The binder covered a surface made largely of loops on the LIM zinc-binding domain of Protein DA1-related 6 from Arabidopsis thaliana. Glycines, cysteines and a phenylalanine formed one part of this surface, and arginines, a lysine and a histidine another. All structures and binding outcomes described here were computed, and none was measured.

Target sequence: SLCGGCNFAVEHGGSVNILGVLWHPGCFCCRACHKPIAIHDIENHVSNSRGKFHKSCYERYCYVCKEKKMKT

Starting design, a helical minibinder of 84 residues: SISDAGAAQLMNNITAHTIRAIRRAAANGEDPEEVRRRMEAIADELEEALEAGDYERIERAIDKLPGKFRENMRRNLERIRRQQ

Here is the predicted structure of the unmutated complex.
């Protein structure tokens, strides 16, 4: 089966199952900081059409996005 | 156009590739921050193209990716489009 992140094959062992999708451990990660979203952060993390984010990272990311749009 | 779910898949895809590209650069003695900035710029272009619903712009962003990441994301885009 394919990793929900990188879309390369996932082998048995060493993968994690999140909501029925397999992921390499490093591929379930925040777009803003490029670090994994730990199991205890999953409940509050942000997942939308812009990617996946830690809650606090998304708050900062959203401010930067607004600033770019206003200045362009 | 690409659905919100399809866009999320593509953004997860490029995020995972960015992490791998940074690790590869560090392992090869290259500047990981320059690789990070380049990959983030492509990710931003992809996000904007997805928001605009502009397939040509989406393809152009993917085409900027290095080697196997480009082909991997091209296949993922094709799969997502067929499912819609």
């Amino acid at each position: 089966s394919l990793c929900g992140g990188c879309n390369f094959a996932v082998e048995h062992g060493g993968s994690v199952n999140i909501l029925g999708v397999l992921w390499h451990p490093g591929c379930f990660c925040c777009r803003a900081c490029h670090k994994p979203i730990a199991i205890h952060d999953i409940e509050n993390h942000v997942s939308n059409s812009r990617g996946k984010f830690h809650k606090s990272c998304y708050e900062r990311y959203c401010y930067v996005c607004k600033e770019k749009k206003m200045k362009t | 156009s690409i659905s919100d779910a399809g866009a999320a898949q593509l953004m997860n895809n490029i995020t995972a590739h960015t992490i791998r590209a940074i690790r590869r650069a560090a392992a090869n003695g290259e500047d990981p921050e320059e690789v990070r900035r380049r990959m983030e710029a492509i990710a931003d272009e992809l996000e904007e193209a997805l928001e605009a619903g502009d397939y040509e712009r989406i393809e152009r962003a993917i085409d900027k990716l290095p080697g196997k990441f480009r082909e991997n994301m091209r296949r993922n885009l094709e799969r997502i489009r067929r499912q819609q």

The binder's first helix ran from target Ser49 to the loop around Gly5 and Cys6. Its second helix faced target Arg31, His34 and Arg50, and its fourth met Asn7 and Phe8. Each variant was built on the best design so far and compared with it.

Asn12Gln lengthened a first-helix side chain that rested against target Lys52. Its predicted effect on binding was strongly negative, and it was dropped. The binder could no longer be placed with confidence, so no contacts explain the loss, although room for an extra methylene may have been lacking.

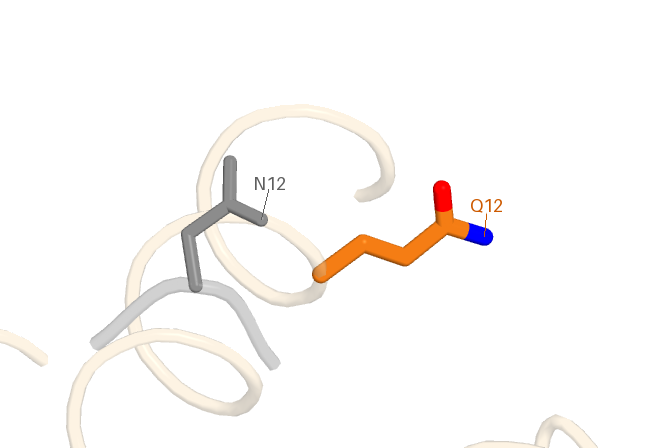
Asn12Gln, with the old binder laid onto the new pose, the old side chain gray and the new one orange; target residues, blue in close-ups, are too distant to appear here. Here and below, any dashes link polar atoms that lie close in one sampled model; only those that persist from model to model count as bonds in the text.

Asp4His replaced a small acid lying against target Ser49 with an imidazole ring. In predicted binding, the variant was severely impaired, and the starting design stood. Again no reliable pose emerged, which leaves the bulk of the ring as only a possible cause.

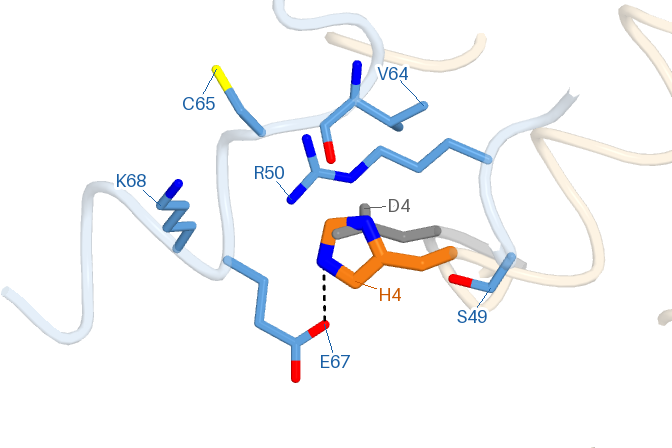
Asp4His, with the old binder laid onto the new pose, near target Ser49, Arg50, Val64 and Cys65.

Arg20Met/Ile22Arg changed the first helix, where Arg20 touched target Cys6 and Ile22 had no lasting partner on the target. Per the model, the pair probably boosted affinity, and both were carried forward. Met20 lay against target Phe8 as well as Cys6, binder Phe69 also met Phe8, and Arg22 stayed out of the interface. Methionine plausibly suited this nonpolar patch better than a charged side chain, though neither substitution was tested alone.

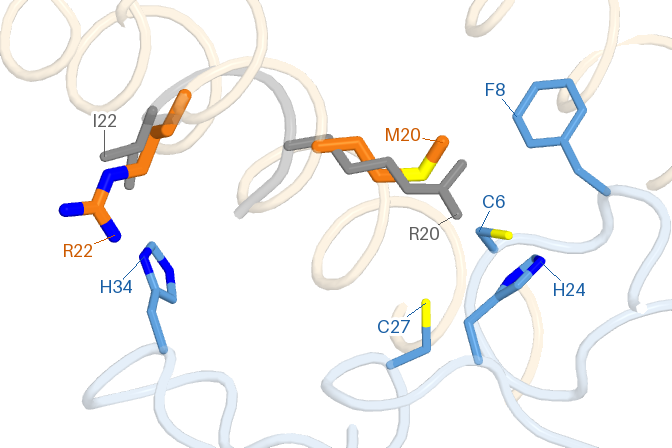
Arg20Met/Ile22Arg, with target Cys6, Phe8, His24, Cys27 and His34.

Arg36Leu/Glu51Asp/Lys68Glu altered residues that, respectively, touched target His34, formed a salt bridge with Arg50 and leaned on Phe8. The computed effect on binding was positive, and all three were kept. Each new side chain preserved its predecessor's interaction, so the contacts do not explain the gain. A more negative binder may have better complemented the basic residues of the site.

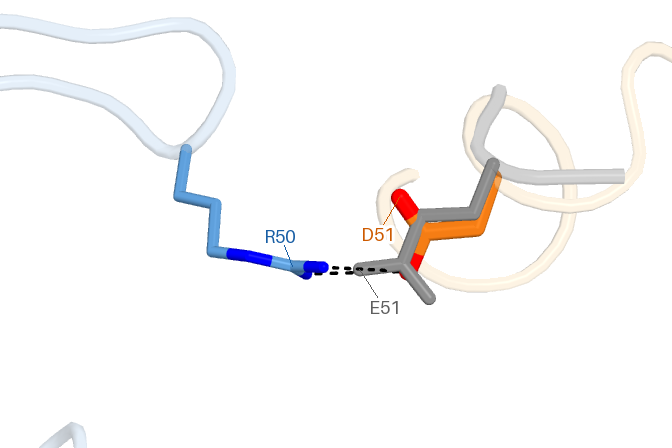
Glu51Asp beside target Arg50.

In Thr15Gln/Ile19His/Glu47Trp, the outgoing threonine had touched target Arg31, and the isoleucine Cys29 and His34. The glutamate had paired with target Arg31 and Arg50 and hydrogen-bonded to Tyr61. Modelled binding was greatly impaired, and the set was discarded. Gln15 bonded to the backbone of target Cys29 and Lys52, His19 shifted to Gly26, and Trp47 lay on Arg50, Val64 and Cys65. These contacts apparently could not make up for the lost salt bridges and aliphatic packing, but the blame cannot be apportioned.

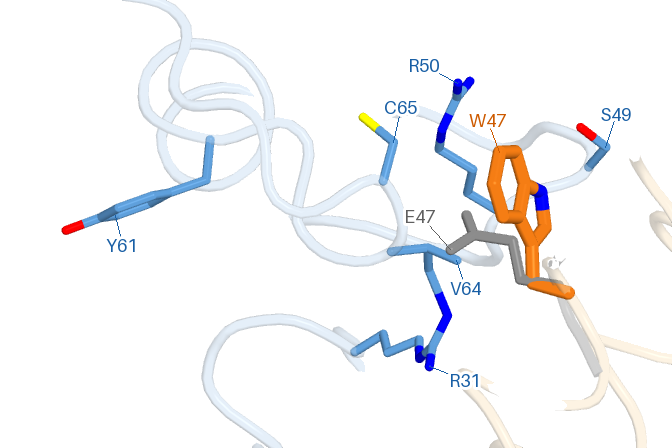
Glu47Trp among target Arg31, Arg50, Tyr61, Val64 and Cys65.

Met11Gln/Ala16Phe/Asn76Tyr replaced a methionine lying along target Arg31 and Arg50, an alanine against Gly5, Cys6 and Cys27, and an asparagine beside Asn7. The model indicated that affinity probably fell, and none was retained. Gln11 met target Arg50 and Gly51, Phe16 reached Cys29, and Tyr76 bonded to the Gly4 backbone. Meanwhile binder Asn13 lost its backbone-to-backbone hydrogen bond with target Gly5, and binder His17 left Cys6. One reading is that a large ring at position 16 held the helix away from this loop.

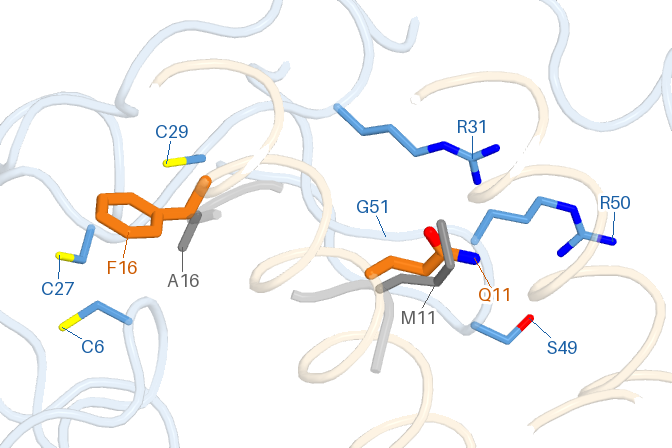
Ala16Phe and Met11Gln, with target Cys6, Cys27, Cys29, Arg31, Arg50 and Gly51.

Ala43Glu extended a second-helix residue that only grazed target Arg31. Its effect on predicted binding was slightly positive, making this the best design so far. Glu43 formed a salt bridge with Arg31 and both touched and hydrogen-bonded to target His34, against which binder Thr18 also settled. The longer, acidic side chain presumably reached polar partners that a methyl group could not engage.

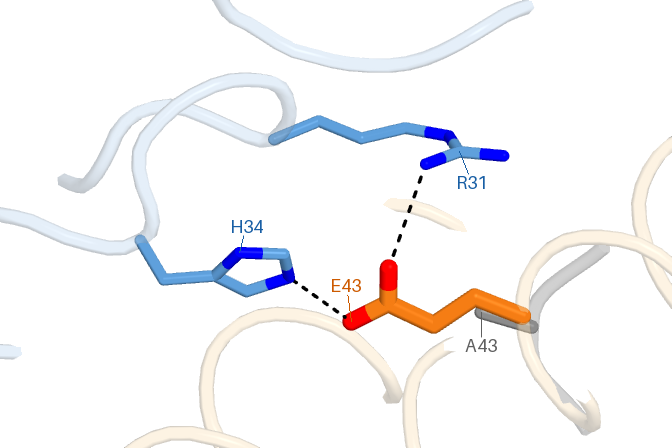
Ala43Glu with target Arg31 and His34.

Ala8Glu/Gly67Glu/Asn72Gln involved an alanine that brushed target Asn48 and Ser49, a glycine outside the interface, and an asparagine that touched Phe8 and hydrogen-bonded to the backbone and side chain of Asn7. The variant's computed binding was impaired, and it was set aside. Glu8 gained a salt bridge with target Lys52 and a hydrogen bond to Ser47, while Glu67 found no partner. Gln72 lost the bond to the Asn7 side chain, and binder Glu43 its bridge to target Arg31. Such losses may have outweighed the new ion pair.

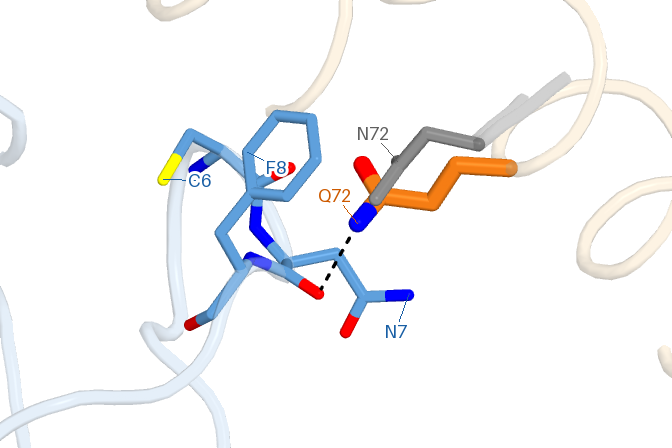
Asn72Gln beside target Cys6, Asn7 and Phe8.

Glu48Asp/Gly67Pro shortened an acid in marginal contact with target Lys68 and replaced the same noncontacting glycine. According to the model, it probably lowered affinity a little, and it was not kept. Neither new residue held a steady contact, and binder Glu68 slipped off target Phe8. Proline, which restricts the backbone, may have disturbed the fourth helix locally.

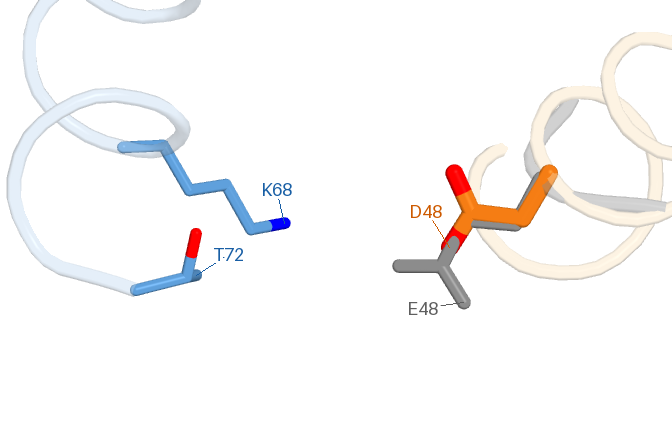
Glu48Asp with target Lys68 and Thr72.

Before Asp4Thr/Arg22Thr/Asn76Ser, the aspartate touched target Ser49, the arginine had no stable target contact, and the asparagine rested on Asn7. The expected effect on binding was about neutral, so the best design so far remained. Thr4 still met Ser49, Thr22 stayed clear, and Ser76 only skimmed Asn7. New hydrogen bonds from binder Gln9 to the target Gly4 backbone and from binder Arg79 to Asn7 may have compensated. Position 4 thus seemed to accept a compact neutral residue.

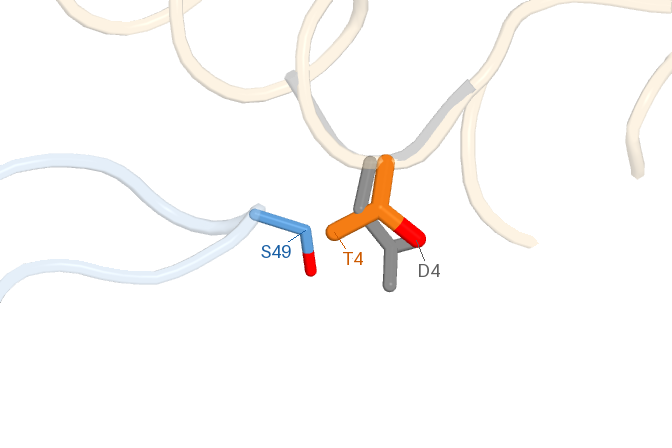
Asp4Thr next to target Ser49.

Asn12Thr/Phe69Met exchanged residues lying against target Lys52 and Phe8, respectively. Predicted binding was essentially unchanged, and the pair was not adopted. Thr12 kept Lys52 and added target Trp23, whereas Met69 scarcely reached Phe8. Taken with the glutamine result, this suggests that a short side chain mattered more at position 12 than an amide, though opposing effects could have cancelled.

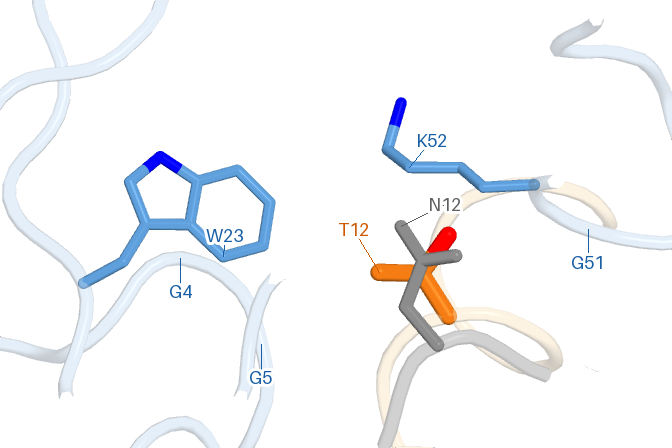
Asn12Thr among target Gly4, Gly5, Trp23, Gly51 and Lys52.

Ile19Val/Asn76Leu trimmed the side chain covering target Cys29 and His34 and removed the amide next to Asn7. By the model's estimate, affinity probably decreased, and both were rejected. Val19 kept the same partners, but Leu76 made only glancing contact with Asn7, and binder Asn72 lost its bond to that residue's backbone. Looser packing at position 19, a nonpolar group beside a polar one at 76, or both could have been responsible.

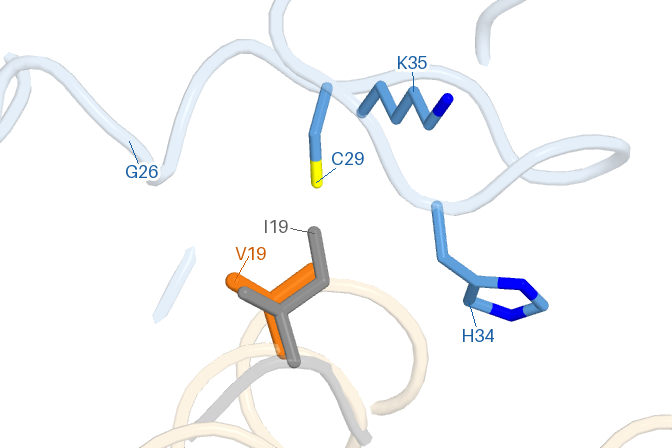
Ile19Val with target Gly26, Cys29, His34 and Lys35.

Thr15Met/Asn76Leu combined the same change beside target Asn7 with replacement of the threonine seated on Cys29 and Arg31. The modelled effect on binding was sharply negative, and neither was carried on. Met15 additionally reached target His34 and Leu76 again hardly met Asn7, while binder Glu43 lost its bridge to Arg31 and binder Met20 left Cys6. Both variants with a longer residue at position 15 fared very poorly, which points to limited space there, although both carried other substitutions.

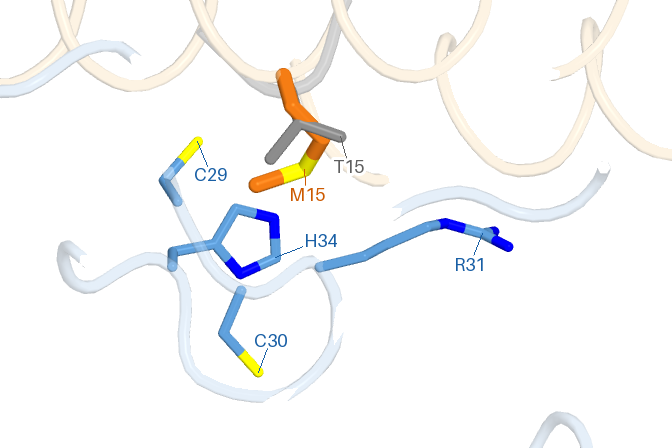
Thr15Met with target Cys29, Cys30, Arg31 and His34.

His17Phe/Glu43Ala removed a histidine that touched target Cys6 and hydrogen-bonded to its backbone, along with the glutamate engaging Arg31 and His34. The variant was heavily impaired in predicted binding and was discarded. Phe17 lay on target Cys6 and Phe8 without the hydrogen bond, Ala43 made little contact with Arg31, and binder Met20 and Phe69 lost Cys6 and Phe8, respectively. Because Glu43 had earlier brought only a slight gain, much of this loss probably came from Phe17, whose ring cannot hydrogen-bond as imidazole does.

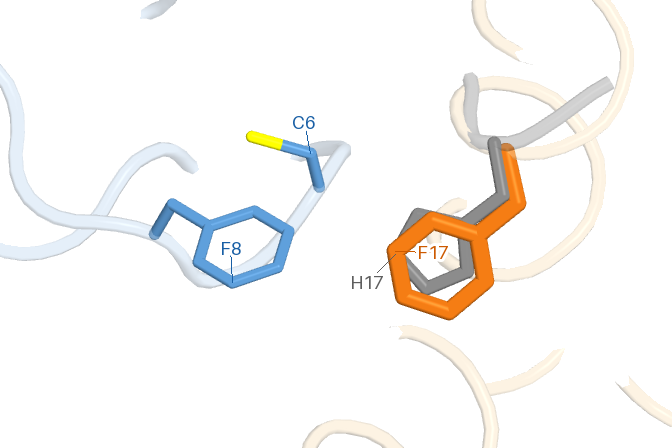
His17Phe beside target Cys6 and Phe8.

The best design overall was Arg20Met/Ile22Arg/Arg36Leu/Ala43Glu/Glu51Asp/Lys68Glu. It ranked far above the start in predicted binding, and its interface was modelled with confidence.

Final sequence: SISDAGAAQLMNNITAHTIMARRRAAANGEDPEEVLRRMEAIEDELEEALDAGDYERIERAIDKLPGEFRENMRRNLERIRRQQ

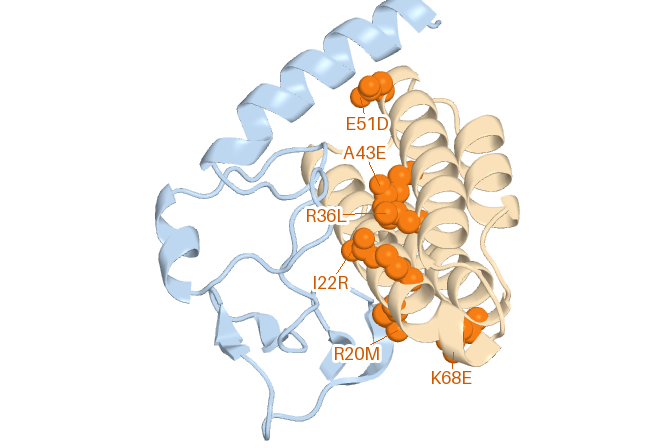
The whole final complex, with the target pale blue, the binder pale orange and the side chains that differ from the start as orange spheres.

The predictions favor a first helix that lies close to the target's glycine and cysteine loops, with compact side chains at binder positions 4, 12, 15 and 16, and with Asn13 and His17 hydrogen-bonding to the backbone of target Gly5 and Cys6. They also favor nonpolar cover, from Ile19 on target Cys29 and His34 and from Met20 on Cys6 and Phe8, together with asparagines at 72 and 76 beside target Asn7. On the second helix they favor acids at 43, 44, 47 and 51, facing target Arg31 and Arg50.

They disfavor longer or bulkier residues at the compact positions, and aromatic replacements for His17 or Glu47. Most of these preferences rest on combined substitutions, but across the series, new contacts seldom improved predicted binding when established salt bridges or close packing were given up in exchange.